The binder covers a surface of pea plastocyanin made mostly of loops, where an acidic stretch lies beside a largely nonpolar patch and a short helix.

The target's sequence is: VEVLLGASDGGLAFVPSSLEVSAGETIVFKNNAGFPHNVVFDEDEIPAGVDASKISMPEEDLLNAPGETYSVKLDAKGTYKFYCSPHQGAGMVGQVTVN

The starting design, a 94-residue minibinder, is: LILRLMIQIRNTTFPRRKLRLTKALMDELHKELGEAEREFRASGSGRARETIIIARTLLAMGDMLWVEVAAQVRAVREAEERAGIHHQDDDDQQ

The two are predicted to dock like this:
Amino acid sequence: VEVLLGASDGGLAFVPSSLEVSAGETIVFKNNAGFPHNVVFDEDEIPAGVDASKISMPEEDLLNAPGETYSVKLDAKGTYKFYCSPHQGAGMVGQVTVN
Amino acid sequence: LILRLMIQIRNTTFPRRKLRLTKALMDELHKELGEAEREFRASGSGRARETIIIARTLLAMGDMLWVEVAAQVRAVREAEERAGIHHQDDDDQQ
């Protein structure tokens, strides 16, 4: 499953911003437009017992060239909210539900 | 609030704090931009248009600043990892 970082028109968004996956399915975040971007999971908005630091990029890490990727597998069922650190205020946020 | 954050960012030498302040600045600028965009859509206000232009300019500069400060934080992290890895190895051998 692929999620674009930055809409093709330059909008600061994840595309799609909401998705559903099966447990263990790989999610590939692909740098598209409007960088720099990263992917950080909100530690207050992920299933209990999940360590945000193991599924997030460190905030100082960036995808800053087209086509760069960050991949994650989510095993615990539930809803995970994530954001792009520099662009969280622009509404560059998303969620994934693991069934 | 924006000017205060810009001064604080200029004055700090601690990269992780500088990154947090940069994020706070960018969050505030995006908030101001969103408010101005909504006002402009509703009324066509010239003041709102000026705010949009200024905020977008500052945000473009903020993206570049984010890249620079993030690199500084990465450098600190890498130095800490070298020191910690070496120190931890010594402790484990006892």
């Amino acid at each position: 499953v692929e999620v674009l970082l930055g809409a093709s028109d330059g909008g600061l968004a994840f595309v799609p911003s909401s998705l559903e996956v099966s447990a263990g399915e790989t999610i590939v975040f692909k740098n598209n437009a409007g960088f720099p971007h990263n992917v950080v999971f909100d530690e207050d908005e992920i299933p209990a017992g999940v360590d945000a630091s193991k599924i997030s990029m460190p905030e100082e890490d960036l995808l800053n060239a087209p086509g760069e990727t960050y991949s994650v597998k989510l095993d615990a069922k539930g809803t995970y909210k994530f954001y792009c650190s520099p662009h969280q205020g622009a509404g560059m946020v998303g969620q994934v539900t693991v069934n | 609030l924006i000017l205060r954050l810009m001064i604080q960012i200029r004055n700090t030498t601690f990269p992780r704090r500088k990154l947090r302040l940069t994020k706070a600045l960018m969050d505030e600028l995006h908030k101001e931009l969103g408010e101005a965009e909504r006002e402009f859509r509703a009324s066509g206000s010239g003041r709102a248009r000026e705010t949009i232009i200024i905020a977008r300019t500052l945000l473009a500069m903020g993206d570049m600043l984010w890249v620079e400060v993030a690199a500084q934080v990465r450098a600190v992290r890498e130095a800490e990892e070298r020191a910690g890895i070496h120190h931890q190895d010594d402790d484990d051998q006892q």

All structures and outcomes here are computed predictions, plausible but untested by experiment.

At the start, the binder's second helix sets Leu19 against target Glu60, while its Lys23, Met26, Asp27 and His30 follow the target from Ser85 to Ala90. From the third helix, Asp63, Trp66 and Val67 meet the region around target Pro36, Leu62 and His87, and the binder's Ala70, Val73, Arg74 and Arg77 gather around target Glu60.

With K23R+V73Y, is predicted binding tightened or loosened? Loosened a great deal, by the look of it. Binder Arg23 keeps the lysine's contacts with target Ser85 and Gln88, and binder Tyr73 reaches target Glu59 as well as Glu60. However, the binder's Asp27 and Arg74 lose hydrogen bonds to the target backbone, although Arg74 gains a salt bridge. One or both larger side chains may shift how the helices sit.

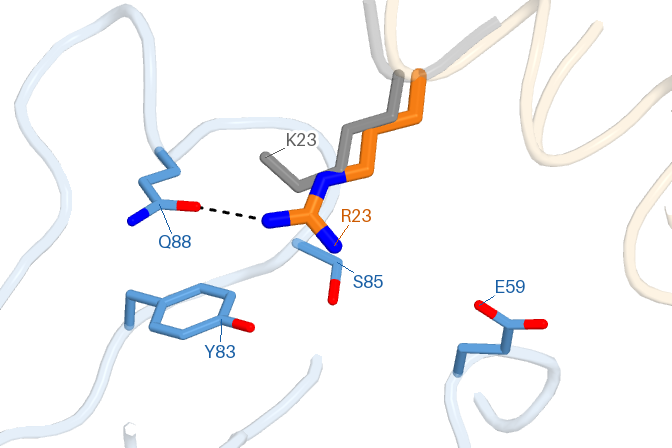
K23R near target Glu59, Tyr83, Ser85 and Gln88, with the old side chain gray, the new one orange and target residues blue. Here and below, any dashes link polar atoms that lie close in one sampled model; some don't hold up in repeat predictions, and the text doesn't count them.

Suppose you are deciding whether to order M26L+H30L. Is it expected to bind better or worse than the starting design? Neither, it is about the same. Binder Leu26 rests on target Pro86 as methionine did, and binder Leu30 adds target His87 to its neighbours Gly89 and Ala90. Extra nonpolar contact may offset the hydrogen bond that binder Asp27 loses. The starting design stays.

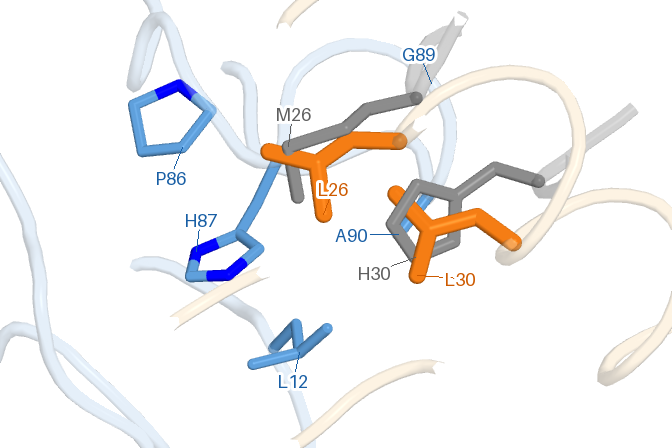
H30L and M26L near target Leu12, Pro86, His87, Gly89 and Ala90.

Does L19R+K23T weaken modelled binding? Yes, severely. Binder Leu19 previously lay against target Glu60, and binder Lys23 hydrogen-bonded to target Gln88. Arginine might seem a natural partner for an acidic loop, but this variant cannot be placed reliably on the target, so there are no new contacts to explain the drop.

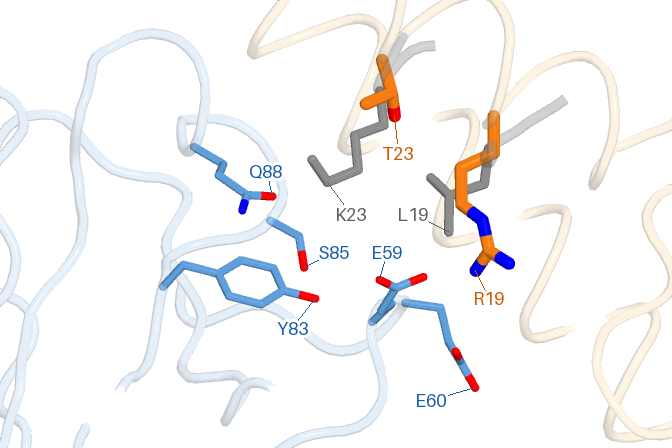
L19R and K23T with target Glu59, Glu60, Ser85 and Gln88.

Is W66Y+R74K harmful or helpful? Slightly helpful, the prediction suggests. Binder Trp66 lay against target Leu62, Ser85 and Pro86. Tyrosine keeps a ring against Leu62 and Pro86 and adds hydrogen bonds to target Ser85 and the Glu59 backbone. These plausibly outweigh the loss at binder position 74, where lysine gives up arginine's hydrogen bond and only grazes the acidic loop. Both substitutions are carried forward.

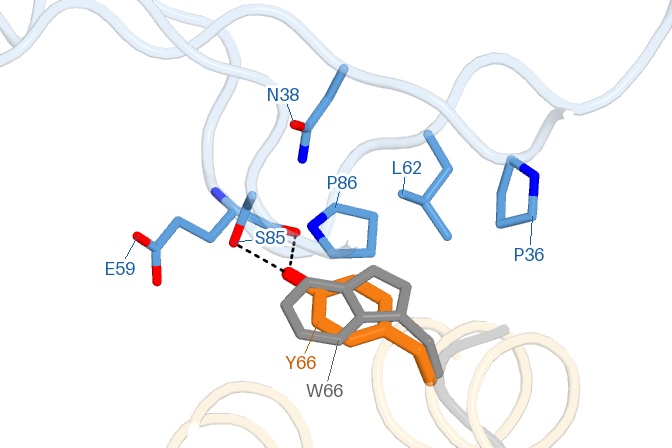
W66Y among target Glu59, Leu62, Ser85 and Pro86.

How does L19H+A70K change predicted affinity? It lowers it sharply. In the best design so far, binder Leu19 touches target Glu59 and Glu60, and binder Ala70 sits against target Glu60 and Leu62. Lysine may be too long for the alanine's space despite its attractive charge, but the variant has no dependable bound structure, and either substitution could be responsible.

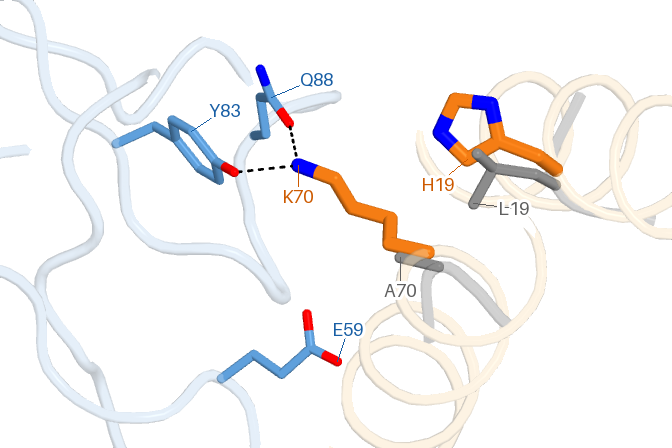
A70K and L19H with target Glu59, Tyr83 and Gln88, the old binder overlaid on the new pose.

True or false: H30F+K74R would cost the binder some of its computed binding? False; it gains a little. Binder Phe30 keeps histidine's contacts with target Gly89 and Ala90 and extends to Leu12 and His87, a setting that should suit a nonpolar ring. Binder Arg74 meanwhile recovers its hydrogen bond to the backbone of target Glu60. Either could account for the gain, and both are kept.

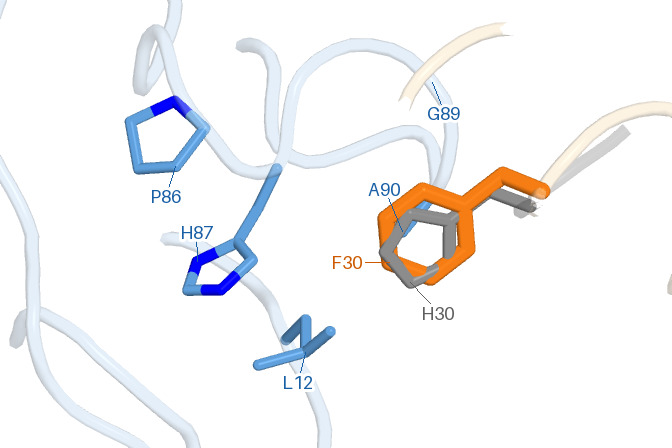
H30F beside target Leu12, His87, Gly89 and Ala90.

With L1Q+A55V, is binding tightened or loosened? Tightened, according to the prediction. Binder position 1 lies in a loop and position 55 in the third helix, and neither steadily touches the target before or after. Binder Met26 even loses contact with target Pro86, so the contacts do not explain the gain. An effect on the binder's own fold is possible. This becomes the best design so far.

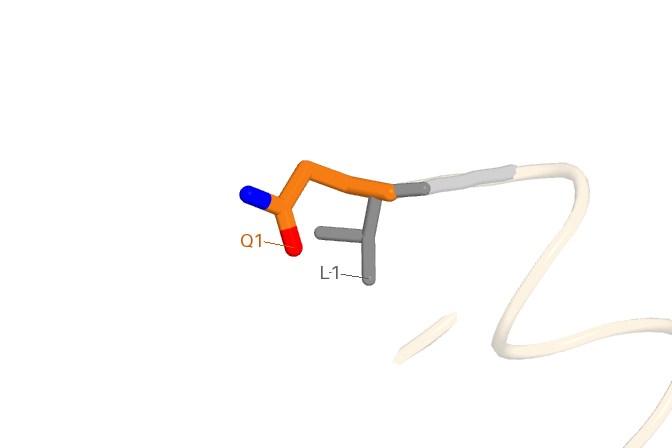
L1Q, with no target residue near enough to draw.

If you ordered Q1M+F30Y, should you expect better or worse binding than from the best design so far? Neither, the prediction is about the same. Binder position 1 remains off the interface. Binder Tyr30 holds on to target Gly89 and Ala90 but not Leu12 or His87, while binder Met26 returns to target Pro86. Phenylalanine's wider reach therefore seems dispensable here. The variant is not adopted.

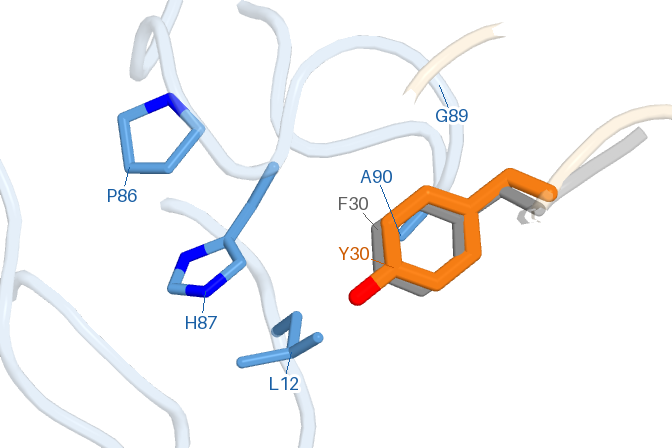
F30Y beside target Leu12, His87, Gly89 and Ala90.

Does L19K+Y66I weaken predicted binding? Yes, greatly. Isoleucine has neither the ring that binder Tyr66 lays on target Leu62 and Pro86 nor its hydrogen-bonding hydroxyl, and binder Leu19 is again removed from beside the acidic loop. Either loss could matter, but no trustworthy arrangement of the complex emerges to show how.

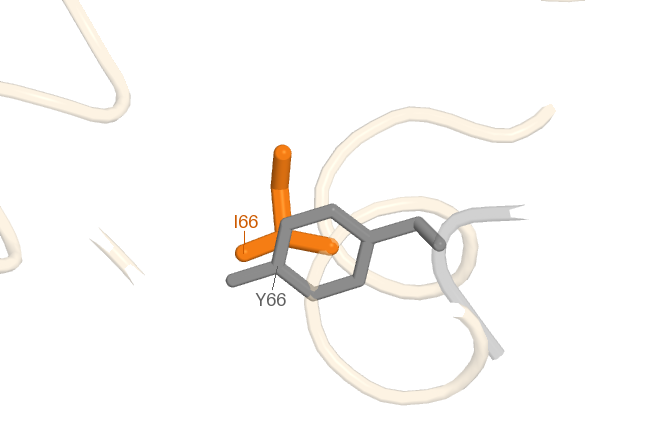
Y66I, with the old binder overlaid on the new pose and no target residue near enough to draw.

Is F30I+R74K harmful or helpful? Very harmful, as modelled. Binder Ile30 touches only target Gly89 and Ala90, binder Lys74 scarcely reaches target Glu60 and Asp61, and binder Asp27 loses its hydrogen bond. Earlier variants tolerate each of these contact losses, so none explains the result alone. They may add up, or branched isoleucine may fit this patch poorly.

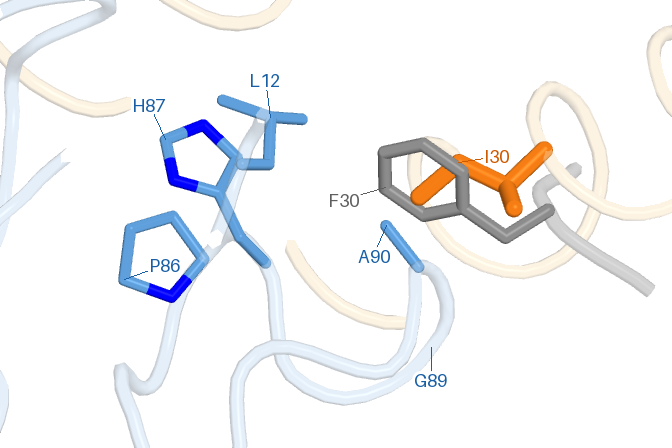
F30I beside target Leu12, His87, Gly89 and Ala90.

How does K23T+D27S change computed affinity? It probably lowers it. The binder's Lys23 and Asp27 hydrogen-bonded to target Gln88 and the Gly89 backbone, whereas their replacements merely brush target Ser85 and Gly89. Binder Tyr66 also loses its bond to Ser85. Threonine and serine are polar, but seem too short to span these gaps.

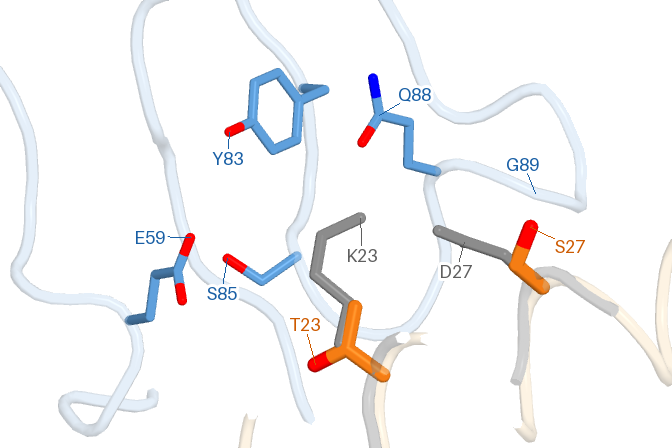
K23T and D27S with target Ser85, Gln88 and Gly89.

True or false: K31R+A75P would cost the binder some binding? True, a loss is predicted. Neither binder position has a lasting target contact before or after, but proline tends to disrupt helices, and here it lands between the binder's Arg74 and Arg77. Both stop resting against target Glu60, and Arg74 loses its hydrogen bond. Binder Asp89 also comes near the like charge of target Glu59. A distorted helix is a reasonable guess, though proline is not tested alone.

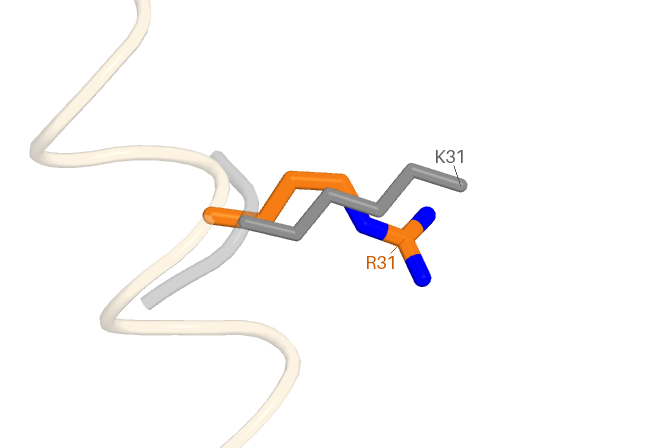
K31R, with no target residue near enough to draw.

With K23S+Y66M, is modelled binding tightened or loosened? Loosened, it appears. Binder Ser23 loses lysine's hold on target Ser85 and Gln88. Binder Met66 retains only target Pro86, giving up tyrosine's hydrogen bonds and its contact with Leu62. Both substitutions withdraw a partner from target Ser85, which may leave this part of the interface poorly supported.

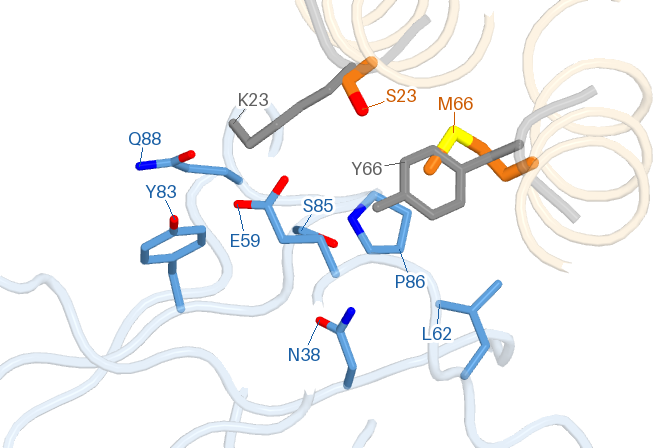
Y66M and K23S with target Glu59, Leu62, Ser85, Pro86 and Gln88.

You are considering an order for D27T+F30H. Is it predicted to bind better or worse than the best design so far? Worse. Binder Thr27 touches target Gly89 without aspartate's hydrogen bond, and binder His30 falls short of target Leu12 and His87. A new salt bridge from binder Lys23 to target Glu59 apparently does not make up for the combined loss.

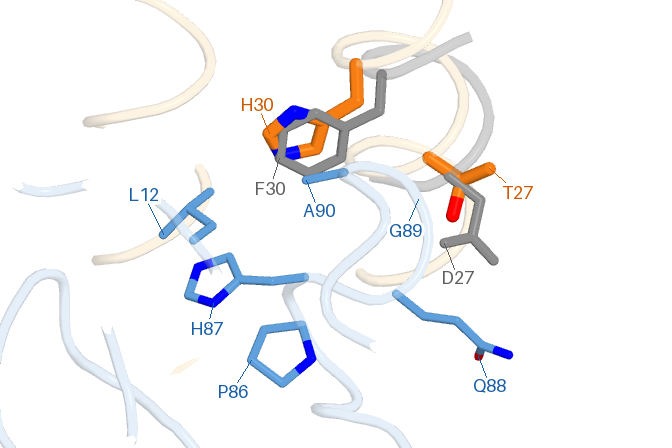
F30H and D27T with target Leu12, His87, Gly89 and Ala90.

Does Q1L+K23R weaken computed binding? Yes, it does. Binder Arg23 keeps the bond to target Gln88 but leaves Ser85 for a salt bridge with Glu59. The binder's Asp27 and Tyr66 lose their hydrogen bonds to target Gly89 and Ser85, and binder Asp90 approaches the like-charged target Glu60. Arginine may unsettle its neighbours, although undoing the earlier substitution at binder position 1, still off the interface, could also contribute.

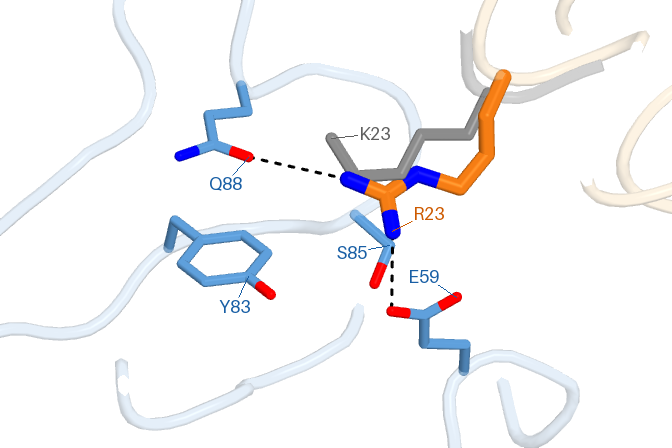
K23R near target Glu59, Tyr83, Ser85 and Gln88.

The best design overall is thus L1Q+H30F+A55V+W66Y, with the original arginine restored at position 74. It is predicted to bind far better than the starting design, and its interface is modelled with confidence.

Its sequence is: QILRLMIQIRNTTFPRRKLRLTKALMDELFKELGEAEREFRASGSGRARETIIIVRTLLAMGDMLYVEVAAQVRAVREAEERAGIHHQDDDDQQ

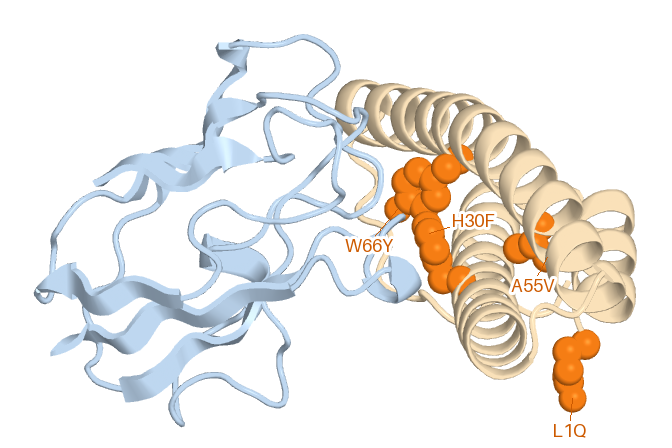
The whole final complex, with the target pale blue, the binder pale orange and the side chains of L1Q+H30F+A55V+W66Y as orange spheres.

Against this target, the predictions favor tyrosine at binder position 66, offering a ring to target Leu62 and Pro86 and hydrogen bonds to Ser85 and the Glu59 backbone. At binder position 30 they favor an aromatic ring over target Gly89 and Ala90, with phenylalanine reaching furthest and tyrosine apparently tolerated. The favored polar partners are the binder's Lys23 for target Gln88, Asp27 for the target Gly89 backbone, and Arg74 for the target Glu60 backbone. Binder Asp63 bonds to target His87 and binder Arg77 pairs with target Glu60 and Asp61, though neither is ever varied.

The predictions also favor keeping the binder's nonpolar Leu19 and small Ala70 and Val73 beside the acidic loop, along with its Gln1 and Val55 away from the interface. They argue against shortening or enlarging binder Lys23, putting proline in the contacting helix, and adding positive charge merely because the target is acidic. Since every variant pairs two substitutions, each of these preferences remains an inference.